An isoleucine flanked by a pair of cysteines marks this site on ferredoxin, a small iron–sulfur electron carrier. It lies in a loop, with a proline and a run of acidic residues nearby. The binder is a nanobody of 124 residues. All structures are computed, and every effect on binding comes from calculation rather than experiment.

Target sequence: MADLSLKWKQNMHGKMFVDQSCIACDACVLAAPDNFKMDEDEGHAFVSKQPASAEEEAACKEAMDGCPVEAIGDFGEQEEA

Starting nanobody: QVQLVESGGGLVQAGGSLRLSCAASRRDSSIYMMAWFRQAPGKEREFVAKIIHANGATTYGDSVKGRFTISRDKGKNTVYLQMDSLKPEDTAVYYCAAVIEEYEYGRPRYYVYWGQGTQVTVSS

Here is the predicted structure of the unmutated complex.
């Protein structure tokens, strides 16, 4: 399960986030190319756009479910102290 | 299931070189990507380098660009990390990772496998 306290700062604010477990494997970018991008220099994905349609919501769920390290969460609006 | 074995770590003087190897077991024909990460005590895991199986494309973390080179053998079962111009801040346990792509019900699924890690120590 993704860890909100370890989310990358680059994530667009919103429910979807990528945490520091990401291994830069491209799976999420392939599943939801409108919502995830790869930071090649730091070697991790980040949320570039929060899902804005039913289609994007479904793609983000595919990206989350398909992440081999479970680095993607959908509870990014819960505040972490 | 894939097993990964790293080797080549050790103690080296600053400015020196090491070559790490990561050998994948059988059933590696579906490897999508192999990568190196490192972790020093008390620090977050850091991306070092990756190589994409399909096209051989390589990507490097900023801290190692120009000094480290990732490569693979002809059979694509083994990846290497050539580490040149080593610095004390490169001291870490280096981990190999492999990402396997398998199709299930017509959909790609991704699985990650990690090696046990190999220690690299760079003295000043």
């Amino acid at each position: 399960m993704a860890d909100l306290s370890l989310k990358w700062k680059q994530n667009m604010h919103g429910k979807m986030f990528v945490d520091q477990s990401c291994i830069a494997c491209d799976a999420c970018v392939l599943a939801a190319p409108d919502n995830f991008k790869m930071d090649e220099d730091e070697g991790h994905a980040f949320v570039s756009k929060q899902p804005a349609s039913a289609e994007e919501e479904a793609a983000c769920k595919e990206a989350m479910d398909g992440c081999p390290v479970e680095a993607i969460g959908d509870f990014g609006e819960q505040e972490e102290a | 299931q894939v097993q990964l074995v790293e080797s080549g770590g050790g103690l080296v003087q600053a400015g020196g070189s090491l070559r790490l190897s990561c050998a994948a077991s059988r059933r590696d024909s579906s490897i999508y990507m192999m990568a190196w990460f490192r972790q020093a005590p008390g620090k977050e895991r850091e991306f070092v380098a990756k190589i994409i199986h399909a096209n051989g494309a390589t990507t490097y973390g900023d801290s190692v660009k120009g000094r480290f080179t990732i490569s693979r053998d002809k059979g694509k079962n083994t990846v290497y990390l050539q580490m040149d111009s080593l610095k004390p801040e490169d001291t870490a346990v280096y981990y190999c990772a492999a990402v396997i792509e398998e199709y299930e019900y017509g959909r790609p699924r991704y699985y990650v496998y990690w090696g046990q890690g190999t220690q690299v120590t760079v003295s000043s």

Numbering is sequential along each chain, with no antibody scheme applied. In the starting model, which is the first baseline, binder F37, V112 and W114 gather around target I23. Binder Y32, M33 and K50 address the target's A24 to D26 stretch, and CDR3 reaches over to target A27 and P68. The target's acidic E40 to E42 loop meets CDR2 and the adjoining framework.

Trial 1 is Y32K in CDR1, where the tyrosine lies against target D26 and hydrogen bonds to it. With Y32K, the predicted association with the target deteriorates sharply. The variant finds no reliable binding mode. Lysine could in principle pair with an aspartate, but a flexible charged chain is probably a poor stand-in for a ring that offers both a flat surface and a well-placed hydroxyl.

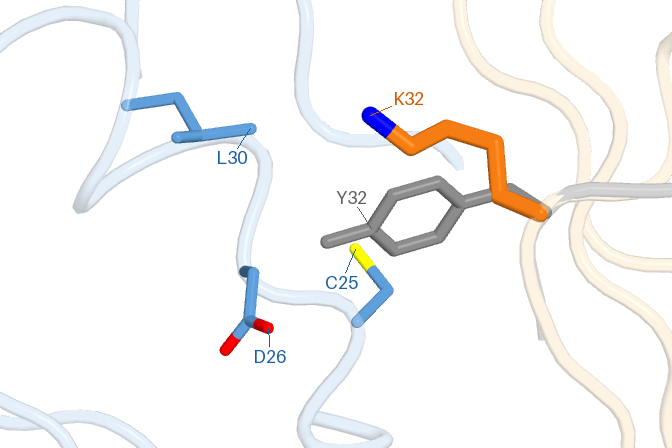
Y32K laid onto the baseline pose near target C25, D26 and L30, with the old side chain gray, the new one orange and target residues blue. The close-ups each come from a single predicted structure, whose polar contacts are dashed; the text goes by what most predictions agree on, which may be fewer bonds.

Trial 2 is T59S in CDR2, where the threonine rests against target E40. Under T59S, predicted affinity goes up. The serine keeps that contact and adds a hydrogen bond to E40. Without the methyl group, the hydroxyl may be freer to turn toward the carboxylate. S59 enters the baseline.

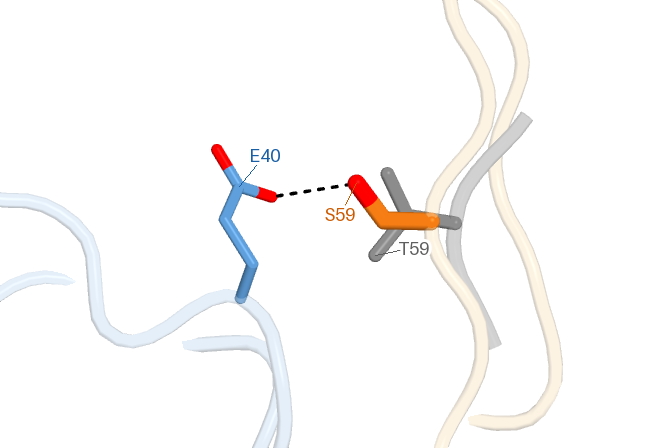
T59S beside target E40.

Trial 3 is M33F in CDR1, at a methionine that covers target A24 and C25. Relative to the baseline, M33F makes the modelled interaction far weaker. No dependable pose emerges. Both side chains are hydrophobic, so shape is the likely issue: methionine can bend along the target loop, while a rigid ring cannot.

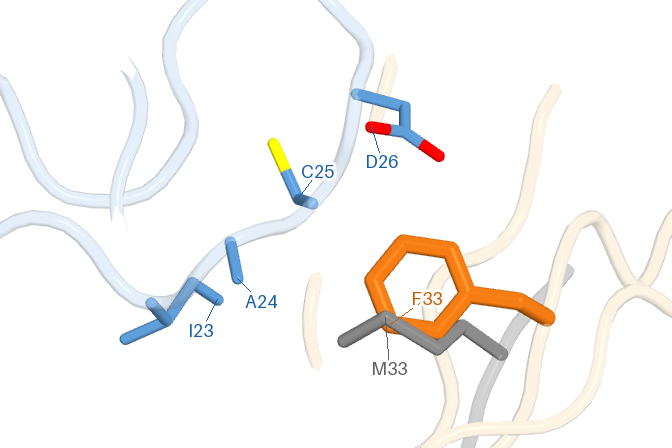
M33F with target I23, A24, C25 and D26.

Trial 4 is V112A in CDR3, where the valine touches target I23 and P68. With V112A, the computed association improves. Alanine retains only the P68 contact, but binder M33 and V99 now reach I23. The smaller side chain seems to let the neighbouring residues close in around the isoleucine. A112 is carried forward.

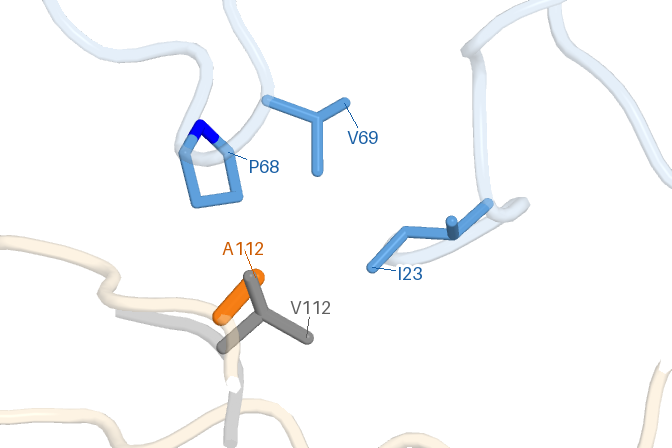
V112A with target I23, P68 and V69.

Trial 5 combines I52P in CDR2 with Y110F in CDR3. The isoleucine only grazes target D26, and the tyrosine lies across target A27 and P68. Under this pair, predicted affinity goes down steeply. F110 keeps the tyrosine's contacts, but P52 has no lasting partner and the binder shifts on the target. Binder Y32 loses D26, and M33 loses A24. Proline may distort CDR2, although the two substitutions cannot be judged separately.

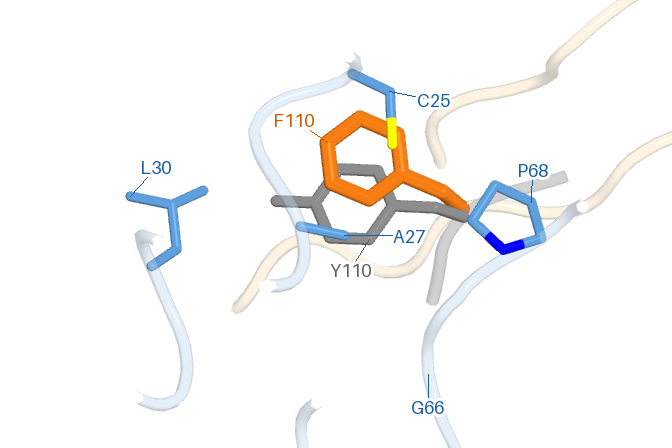
Y110F with target C25, A27, L30, G66 and P68.

Trial 6 pairs S59N with R107N. The serine hydrogen bonds to target E40, and the CDR3 arginine forms a salt bridge with target E62. Relative to the baseline, the pair makes the predicted interaction weaker. N59 touches E40 without bonding to it, N107 has no steady partner, and binder M33 slips off target I23. Either lost polar contact could account for the decline.

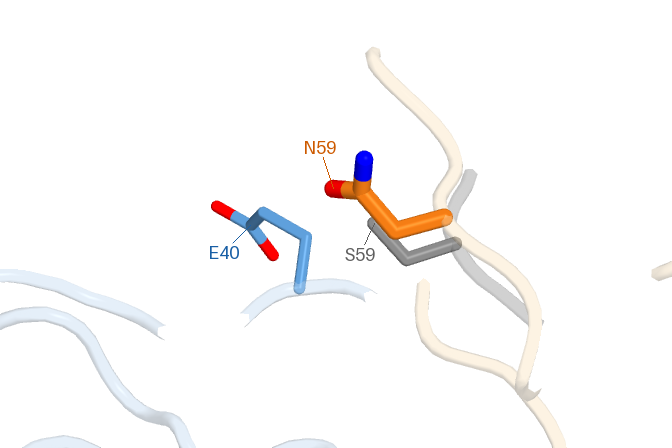
S59N beside target E40.

Trial 7 is Y110I, replacing the ring that spans target A27 and P68. With Y110I, the modelled association deteriorates. Isoleucine reaches P68 alone. Binder Y32 also lets go of target D26, and the bridge from binder R107 to target E62 disappears. A short, branched side chain apparently cannot cover the whole patch, and the effect may spread to how CDR1 sits.

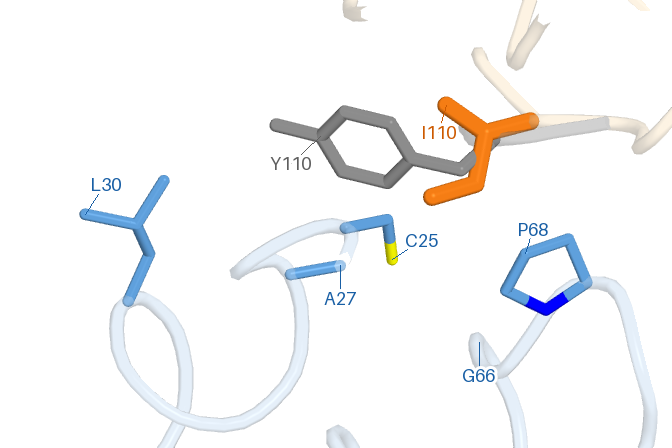
Y110I with target C25, A27, L30, G66 and P68.

Trial 8 brings together S59K and R107H, again at the residues that bond to target E40 and E62. Under these substitutions, computed affinity goes down. K59 leans on E40 but forms no salt bridge, H107 makes no stable contact, and binder M33 loses target I23. An opposite charge nearby does not guarantee an ion pair, and lysine may simply be too long here. Its share of the loss is not separable from the histidine's.

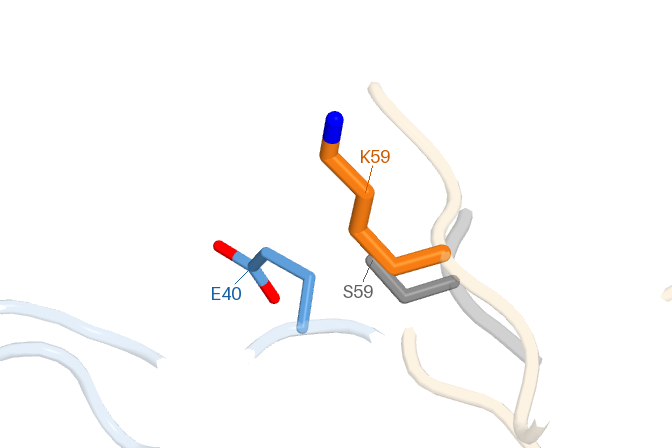
S59K beside target E40.

Trial 9 is A112L, at the alanine that touches target P68. Relative to the baseline, A112L makes the predicted interaction much weaker. The complex no longer settles into a credible arrangement. Alanine, valine and leucine fare progressively worse at this position, which suggests that there is little room beside target I23 and P68.

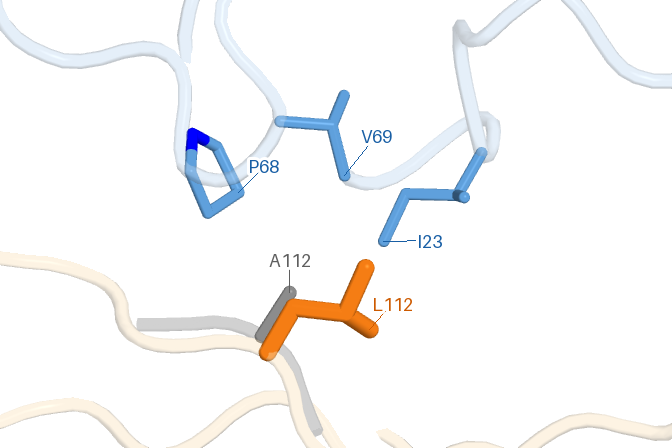
A112L with target I23, P68 and V69.

Trial 10 makes Y32H and Y110D, changing both the tyrosine bonded to target D26 and the one lying on target A27 and P68. With this pair, the computed association deteriorates severely. There is no trustworthy pose from which to read contacts. Histidine may fall short of D26, and aspartate would put a charge against a nonpolar patch on an already acidic protein. Either could be responsible.

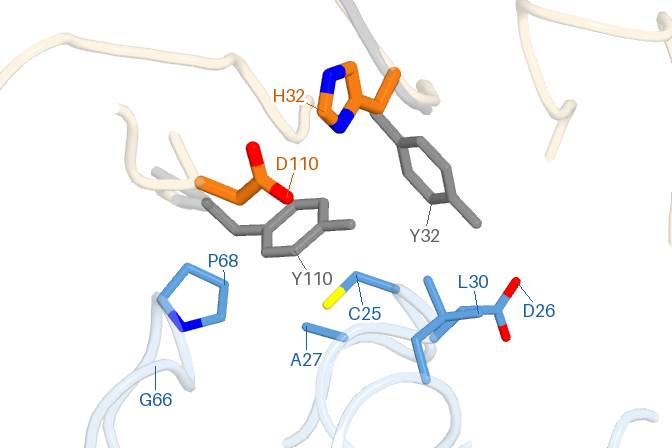
Y32H and Y110D laid onto the baseline pose, with target C25, D26, A27, L30, G66 and P68.

Trial 11 is V99R in CDR3, where the valine sits against target I23 and C25. Under V99R, predicted affinity drops a long way. The binder's placement becomes uncertain. Although the target is acidic overall, this spot is hydrophobic and probably too enclosed for a long, charged side chain.

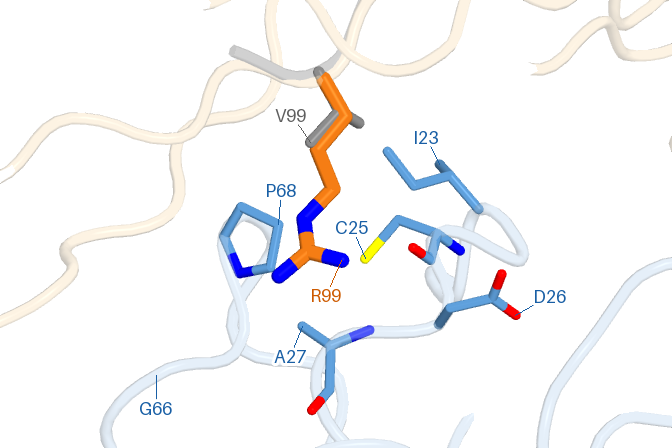
V99R laid onto the baseline pose, with target I23, C25, D26, A27, G66 and P68.

Trial 12 joins I52Y to E101L. The isoleucine just brushes target D26, and the CDR3 glutamate has no regular contact with the target. Relative to the baseline, the pair makes the modelled interaction stronger. Y52 now lies against D26 and binder F47 gains target A24, while L101 stays out of contact. Binder M33 gives up target I23, and the salt bridge from binder R107 to target E62 is lost, so that bridge appears dispensable. The larger ring may fill a gap beside D26, and removing a negative charge may ease the approach to an acidic target. Neither substitution is tested alone, and both enter the baseline.

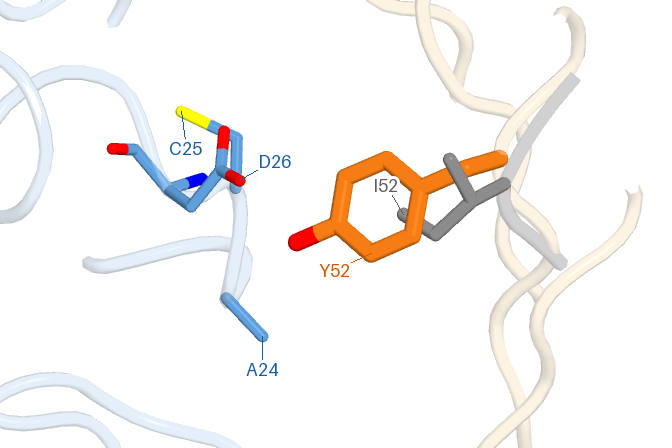
I52Y with target A24, C25 and D26.

Trial 13 is Y32F, which removes the hydroxyl from the ring that touches and hydrogen bonds to target D26. With Y32F, the predicted association deteriorates. The phenylalanine trades D26 for target L30. Binder Y52 picks up a hydrogen bond to D26, and binder S59 bonds to the backbone of target E40 while losing its packing there. Binder F47 leaves target A24. The hydroxyl seems to hold the ring at D26, and the rearranged contacts do not make up for it.

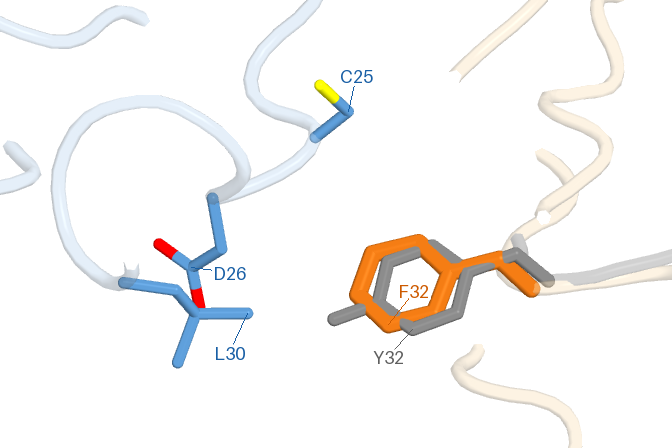
Y32F with target C25, D26 and L30.

Trial 14 combines S59P with Y110F. The serine touches and bonds to target E40, and the tyrosine covers target A27 and P68. Under this combination, computed affinity goes down. F110 keeps both contacts and adds target L30. P59 still touches E40 but cannot donate a hydrogen bond, and binder Y52 supplies one instead. Binder D62 loses its backbone hydrogen bond to target D41, and binder F47 loses target A24. Proline may unsettle the segment facing the acidic loop, though a cost from F110 cannot be excluded.

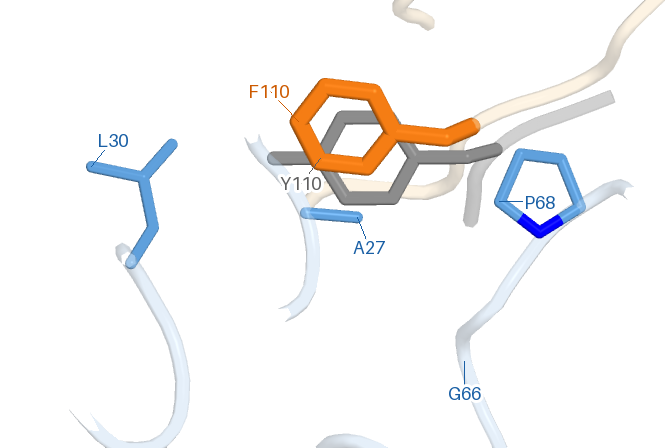
Y110F with target A27, L30, G66 and P68.

Trial 15 pairs Y52N with Y110I, replacing the ring on target D26 and the ring on target A27 and P68. Relative to the baseline, the pair makes the predicted interaction far weaker. No convincing complex forms in the model. Y110I was already unfavourable alone on an earlier baseline, and shrinking position 52 as well plausibly leaves too little surface to hold the binder in place.

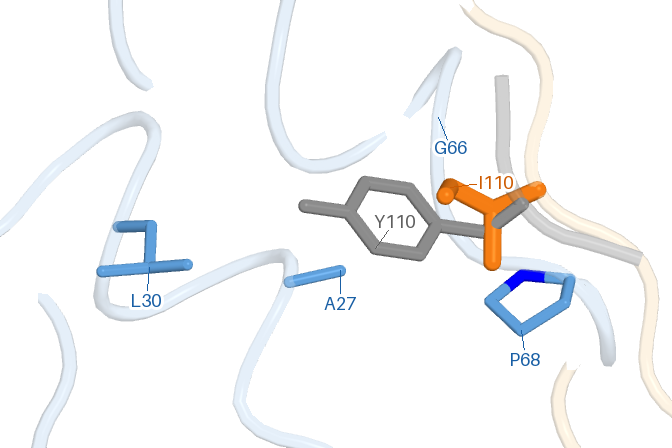
Y110I laid onto the baseline pose, with target A27, L30, G66 and P68.

Trial 16 is M33P, at the methionine over target A24 and C25. With M33P, the modelled association deteriorates greatly. The binder again lacks a well-defined position. Proline has little reach and constrains the backbone. Taken with the phenylalanine result, this suggests that the position needs a long, pliable side chain.

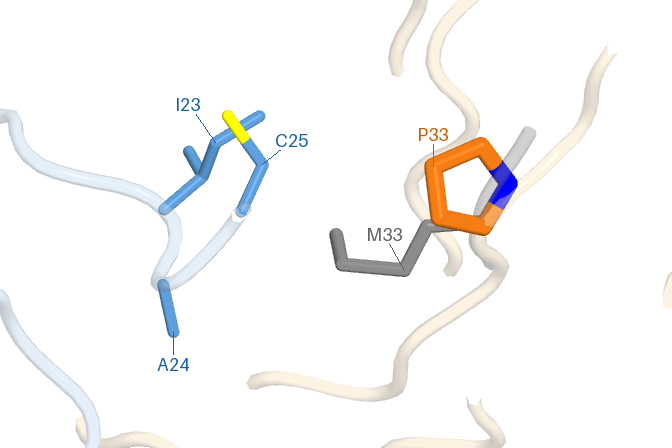
M33P laid onto the baseline pose, with target I23, A24 and C25.

Trial 17 is S59D, at the serine that touches and hydrogen bonds to target E40. Under S59D, predicted affinity goes down. The aspartate stays against E40, so like charges sit where the hydrogen bond was, and their repulsion is the likely cost. The hydrogen bond to target D26 also passes from binder Y32 to Y52.

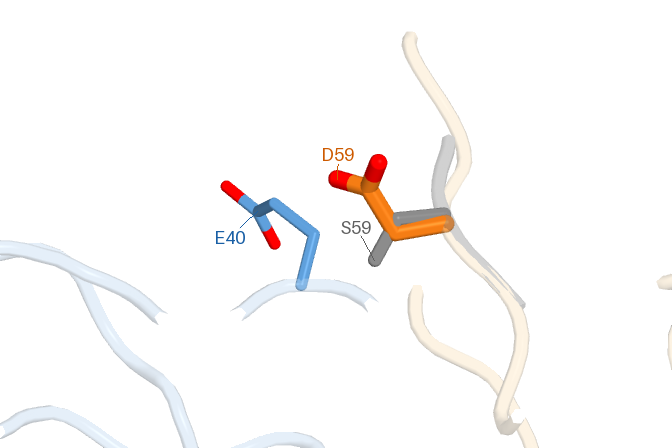
S59D beside target E40.

Trial 18 is N55D in CDR2, where the asparagine has no steady contact with the target. Relative to the baseline, N55D makes the computed interaction neither appreciably stronger nor weaker. The aspartate is also out of contact, which probably explains why the added charge matters so little. The baseline keeps N55.

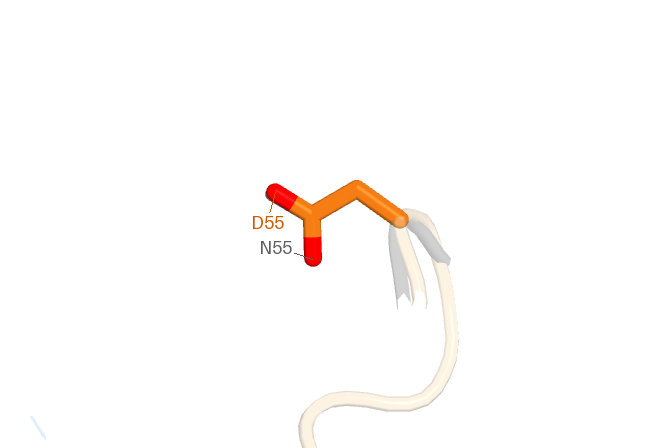
N55D, with no target residue close enough to be drawn.

The best design overall is the one from trial 12, carrying I52Y, T59S, E101L and V112A. Its modelled interface is confident, and it is predicted to bind far better than the starting nanobody.

Final nanobody: QVQLVESGGGLVQAGGSLRLSCAASRRDSSIYMMAWFRQAPGKEREFVAKIYHANGATSYGDSVKGRFTISRDKGKNTVYLQMDSLKPEDTAVYYCAAVILEYEYGRPRYYAYWGQGTQVTVSS

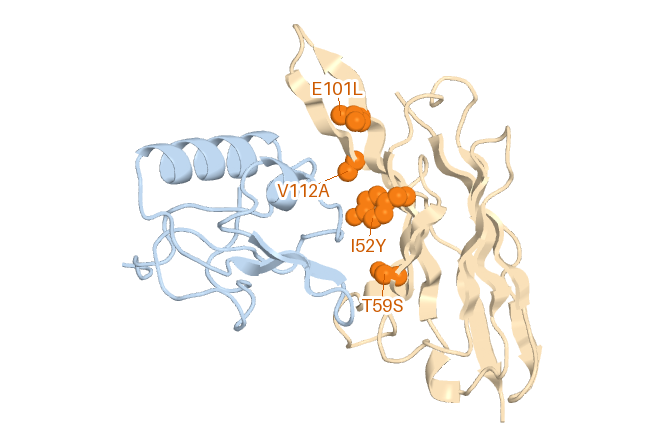
The final complex, with the target pale blue, the binder pale orange and the side chains that differ from the start shown as orange spheres.

The predictions favor a close, nonpolar fit around target I23 to C25 and P68. Binder F37, V99 and W114 surround I23, a flexible methionine at 33 covers A24 and C25, and a small alanine at 112 meets P68. Position 110 does best with an aromatic ring spanning target A27 and P68. Tyrosine is retained there, and phenylalanine is only tested alongside other substitutions.

At the acidic residues, the predictions favor well-placed hydroxyls. Target D26 suits a hydrogen-bonding tyrosine at binder position 32, with the tyrosine at 52 alongside it, and target E40 suits a serine at 59. Binder K50 and K65 form salt bridges with target E40 and D41, while binder R45 and D62 bond to the target backbone and F47 adds packing, but these residues are never varied.

The changes to avoid, on this computed evidence, are extra bulk at 112, a rigid ring or proline at 33, loss of the hydroxyl at 32, loss of the ring at 110, and an acid facing target E40. Arginine at 99 and lysine at 32 are also strongly disfavoured: acidic as this target is, positive charge is not predicted to make up for a poor fit.